Target, adenosylcobinamide kinase from Coriobacteriia (possibly a single domain of it): MILIVGGIASGKRTFAAELGYPARDMADAVIDDRPALRNAQELVRHAEVEDVFPQLMEKDLVIAEEVGSGVVPATHEDRAWRDRAGHLSIRLAEHADTVVRMVCGIPVVLKGDPWVR

Starting design, a 93-residue minibinder: SKELEKAYEKLRNKVETSKKFSWFFENIKEYKREQLYQRILRIVSKYFGKYLSKETLEKHASFVLKVLEENKDSDDPREVFLKAVKKFVESLN

The two are predicted to dock like this:
């Protein structure tokens, strides 16, 4: 499994397409038959990490936004979501074969190799 | 070559049962040539990479891509893919 992380508009989907996963192959925050998934952080707004983690590890490619600080959560539920999103990303990165962080359209490889070559 | 035949059977079983492979073959005409090549290379590398060199895996992916392109009007692209993979594996004997 390839994990791609980064901020909004960092080039995550463009890079996934270069790896052979264009938009057609990519589900948006839903676990279905597609080989890739984006917005993985949204899956844990109302679900536990344990409920989605095994299914995400079966994907070829997973995209998650870096859900960090910077905006004070308005509710306990928002804070809990941010904690679950962080936990999910840590677990995915621990188990993924490849981890890439997108920074200003530049892929920074944190683990493994996104190219088969 | 017994290991290669066993690896082929694992791939064949996954191609026949996996939802991701069903999605791939249902949408196979929608990929750009380079995207399709990268996907084929990942597949053959996953199942045969333990036994074959990088150069041989690239030749395998190129051969399978060529056969898929030559048979793009087939009603059964899954079967075209599997036959191409098998034919290349058999040619290594």

The site was a mix of loop and helix, taking in the target's L19 to D25, D33 to P35, E58 to D60 and P114 to R117. It offered acidic side chains, backbone groups for hydrogen bonding, and proline and aromatic rings to rest against. The binder met it mainly with helices 2 and 3 and the loop between them. All structures and outcomes here were computed, with each edit judged by comparing predicted interfaces, and none was measured. Each trial was compared with the best design up to that point, called the reference.

Trial 1 changed Y to V at position 31 and ranked far lower than the starting design. From the connecting loop, the tyrosine had lain against the target's P22 and D25 and hydrogen-bonded to D25. With valine, the binder could not be placed reliably. Valine has neither the ring nor the hydroxyl, and either loss may have mattered.

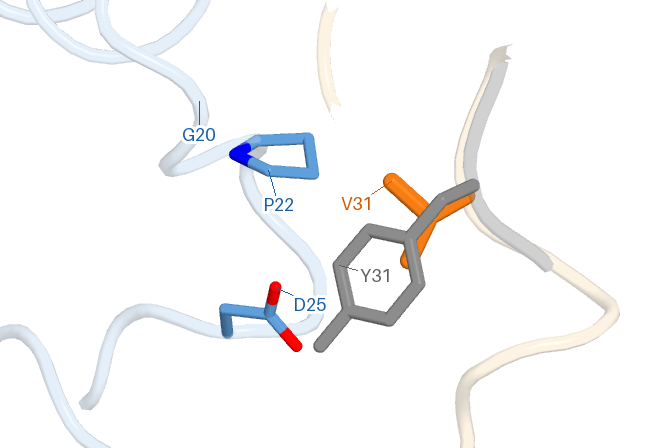
Y to V at binder position 31, with the old side chain gray, the new one orange, and target G20, P22 and D25 blue. In every panel, a dashed line is a polar contact in that particular model; the text follows the consensus of the predictions, so the two can differ.

Trial 2, Q to M at position 38, scored above the reference and replaced it. Both side chains reached from helix 3 to the target's W115. Methionine's flexible, nonpolar thioether probably suited the indole surface better than a polar amide did.

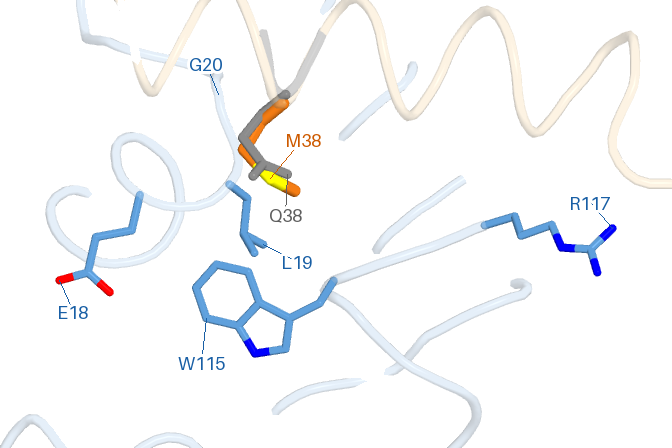
Q to M at position 38, with target E18, L19 and W115.

Trial 3 combined E to R at position 30, R to H at position 39 and R to A at position 42, and it scored far below the reference. The binder's E30 had touched target R24, its R39 had formed a salt bridge with target D25, and its R42 had hydrogen-bonded to the target backbone at L19 and P114. No dependable binding mode emerged for the variant, and the damage could not be assigned to a single edit.

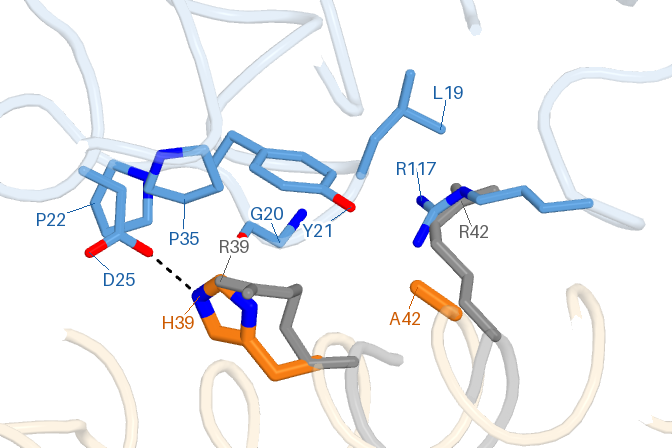
R to H at position 39 and R to A at position 42, with target L19, G20, Y21 and D25.

In trial 4, K to Y at position 19, M to K at position 38 and K to Y at position 50 were together predicted to weaken binding greatly. Binder Y19 still touched target D33, and Y50, in a binder loop, made no lasting contact. Binder K38 traded packing against target W115 for a hydrogen bond to the backbone of target E18. Target R24 also lost contact with binder N27 and met binder Y31. Giving up the tryptophan was a plausible cost, but it was not isolated.

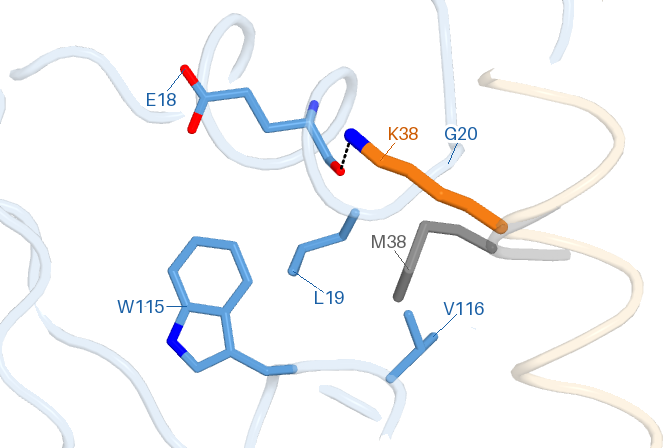
M to K at position 38, with target E18 and W115.

Trial 5 changed K to R at position 20, in helix 2, and ranked lower. Like the lysine, the arginine rested on target P35, hydrogen-bonded to the backbone of target E58 and paired with target D60. The contacts did not explain the drop.

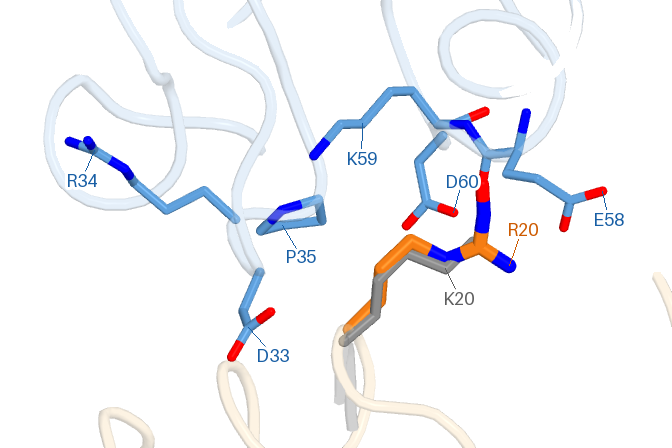
K to R at position 20, with target P35, E58 and D60.

Trial 6, R to V at position 39, ranked far below the reference. The arginine had extended from helix 3 across the target's G20 and Y21 to pair with D25, whereas the short, neutral valine touched only target P22. The surrounding interface shifted too: binder W23 left target P35, binder M38 left target W115, and binder R42 moved a backbone hydrogen bond from target L19 to G20.

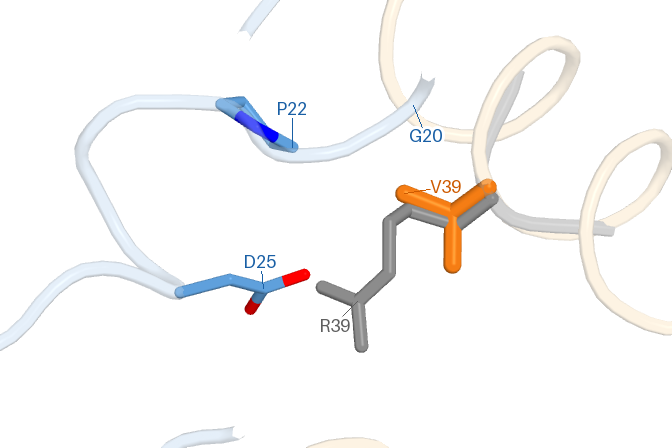
R to V at position 39, with the old binder overlaid on the new pose beside target G20, P22 and D25.

Trial 7 changed R to Y at position 39 and scored far lower. Tyrosine kept the contact with target Y21 but could not form the salt bridge, and the binder's N27, Y31 and M38 lost their packing against the target's R24, P22 and W115, respectively. Bulk was apparently no substitute for a long, positively charged side chain.

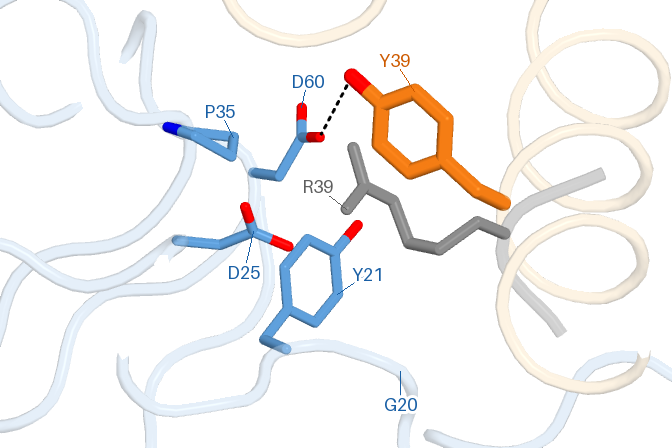
R to Y at position 39, with target G20, Y21 and D25.

In trial 8, R to E at position 39 was predicted to weaken binding sharply. The variant gave no trustworthy complex. Reversing the charge would have put a carboxylate near target D25, so repulsion probably added to the loss of the salt bridge.

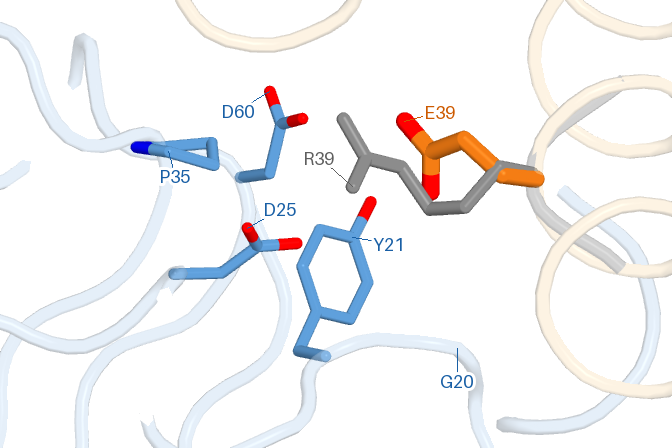
R to E at position 39, with the variant overlaid on the earlier pose beside target Y21, D25 and D60.

Trial 9 brought together E to K at position 26, N to W at position 27 and K to P at position 72. It ranked higher, and all three edits were carried into the new reference. Only position 27, in helix 2, touched the target consistently, meeting its R24 both before and after. An indole offers arginine a broad face for packing and cation–π attraction, which made the tryptophan a plausible contributor, though the other edits could have helped.

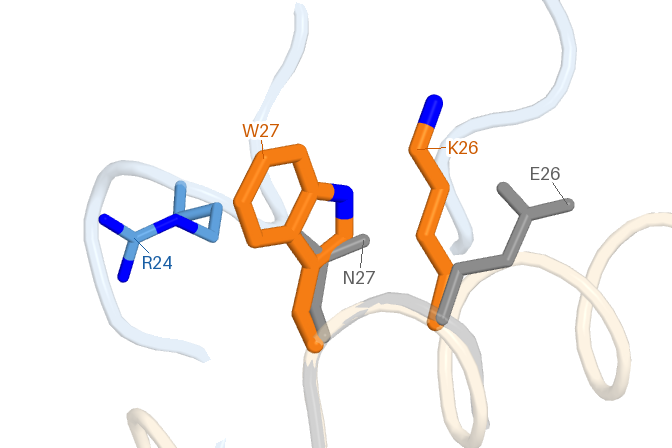
N to W at position 27 and E to K at position 26, with target R24.

Trial 10, K to E at position 83, scored about level with the reference and was not kept. Neither side chain engaged the target from this spot on helix 5.

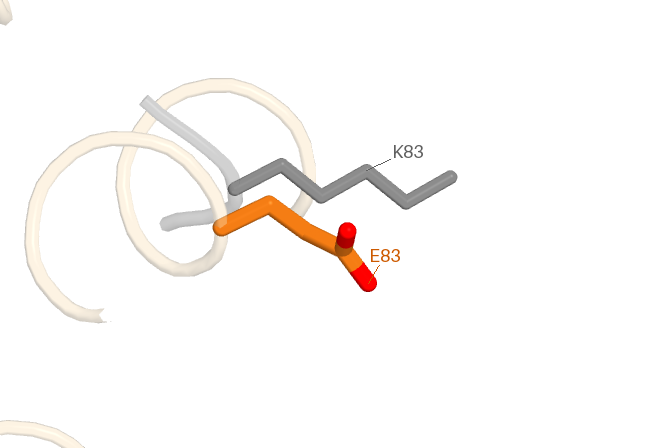
K to E at position 83, with no target residue close enough to draw.

Trial 11 changed R to T at position 42 and ranked far lower. From helix 3, the arginine had hydrogen-bonded to the target backbone at L19 and P114 while lying against target L19 and Y21. Threonine only grazed the target's Y21 and R117, and was presumably too short to bridge those stretches of backbone.

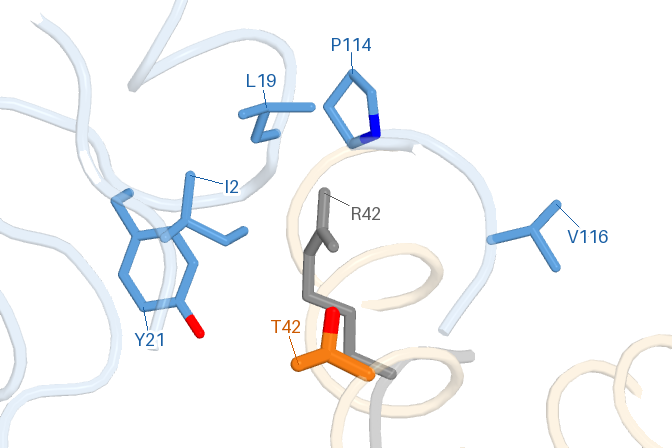
R to T at position 42, with target L19, Y21 and P114.

With K to E at position 19, Q to S at position 35 and L to V at position 57, trial 12 scored below the reference. Binder E19 stayed against target D33, bringing like charges together. Binder S35 lost the glutamine's contact with target P22 and merely brushed target A17 and G20, while position 57 stayed off the interface. New contacts from binder W23 and M38 evidently did not compensate, and the share of each edit remained unknown.

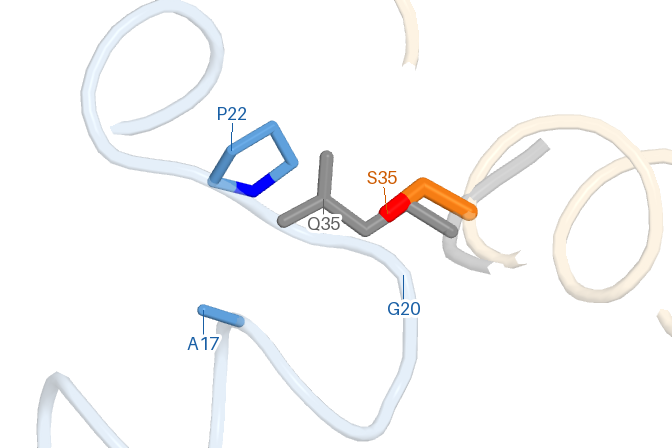
Q to S at position 35, with target A17, G20 and P22.

Trial 13 combined E to I at position 30, L to Y at position 41 and S to Y at position 53, and it ranked much lower. Binder I30 still touched target R24, and binder Y53 found no stable partner on the target. Binder Y41 gained packing and a backbone hydrogen bond at target V116, but binder R39 lost its hydrogen bond to the backbone of target G20. That loss, or removing a negative charge beside target R24, may have outweighed the gain.

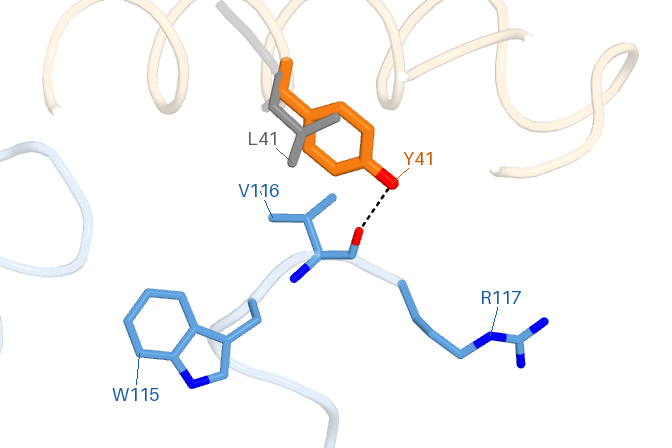
L to Y at position 41, with target W115, V116 and R117.

In trial 14, R to K at position 78 left the ranking essentially unchanged, and the reference stood. The edit preserved the charge at a helix 5 position with no persistent target contact.

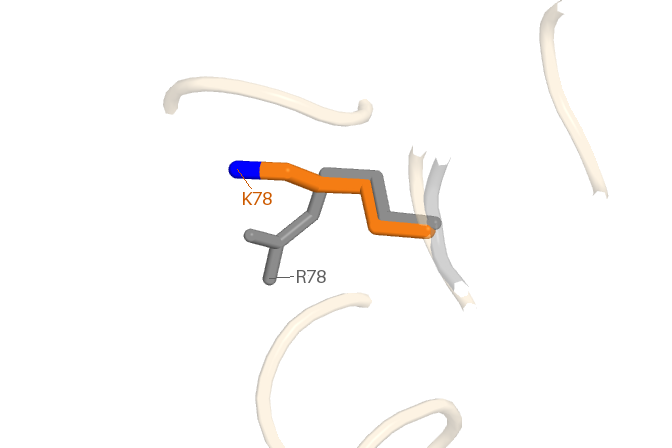
R to K at position 78, with no target residue in drawing range.

Trial 15, E to K at position 3, roughly tied with the reference and was not adopted. This helix 1 position stayed out of the interface with either charge.

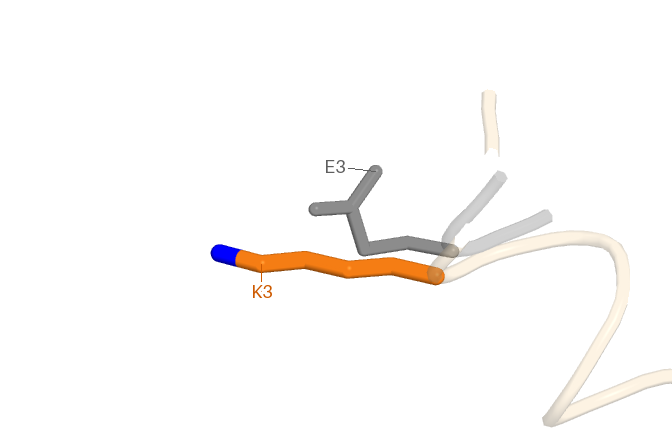
E to K at position 3, with no target residue near enough to show.

Trial 16 changed R to W at position 39 and scored far below the reference. Tryptophan made only glancing contact with target D60, giving up the arginine's interactions with target G20, Y21 and D25. Binder Y31 came off target P22, and binder R42 came off target Y21. A new salt bridge from binder K14 to target E58 and added packing around target V116 did not make up the difference.

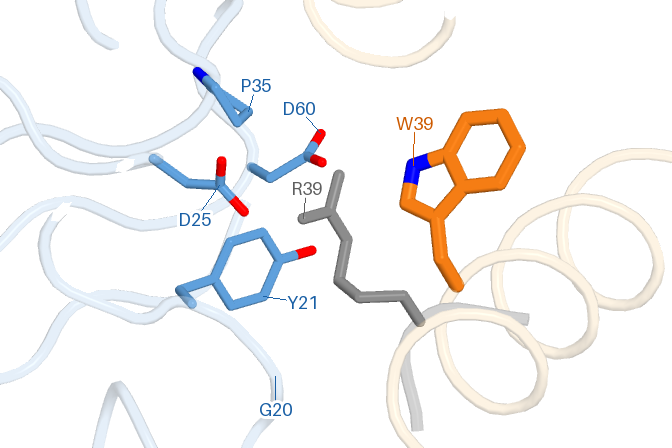
R to W at position 39, with target G20, Y21, D25 and D60.

Trial 17, K to E at position 14, ranked about the same, so the reference was retained. Neither the reference's lysine nor the new glutamate held on to the target from helix 1.

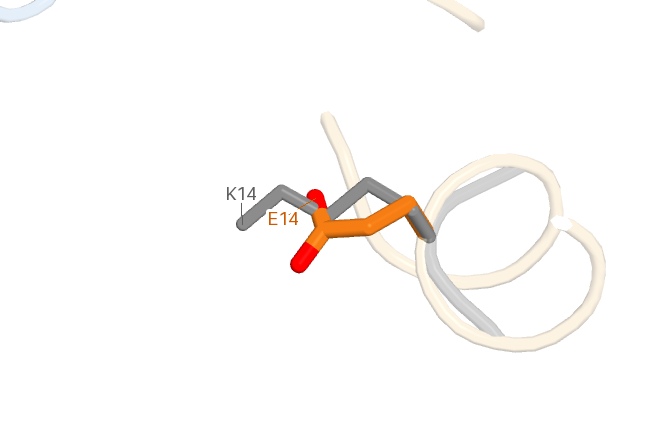
K to E at position 14, with no target residue close enough to appear.

The best design overall came from trial 9 and ranked above the start. It carried E to K at position 26, N to W at position 27, Q to M at position 38 and K to P at position 72.

Final sequence: SKELEKAYEKLRNKVETSKKFSWFFKWIKEYKREQLYMRILRIVSKYFGKYLSKETLEKHASFVLKVLEENPDSDDPREVFLKAVKKFVESLN

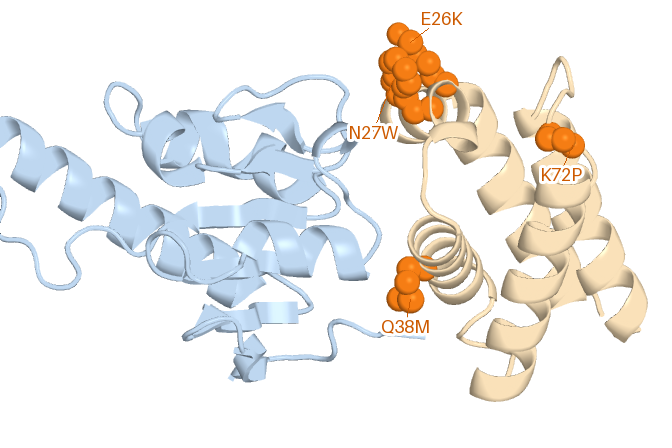
The final complex, with the target pale blue, the binder pale orange and the side chains that differ from the start as orange spheres.

Above all, the predictions favored a binder with arginine at positions 39 and 42 and tyrosine at 31. Binder R39 supplied reach and a positive charge for target D25, and valine, tyrosine, glutamate and tryptophan all ranked far lower there. Binder R42 served as a long hydrogen-bond donor to the target backbone at L19 and P114, while binder Y31 offered a ring for target P22 and a hydroxyl for D25. Binder W23 also hydrogen-bonded to that aspartate, but was never edited.

Around this core, the predictions preferred methionine at 38 against target W115 and lysine over arginine at 20 beside target D60. On the weaker evidence of combined edits, they also favored tryptophan at 27 and glutamate at 30 by target R24, lysine at 19 by target D33, and glutamine at 35 by target P22. They argued against shortening the core side chains or trading their hydrogen bonds for contacts elsewhere, while lone charge swaps away from the interface made little difference.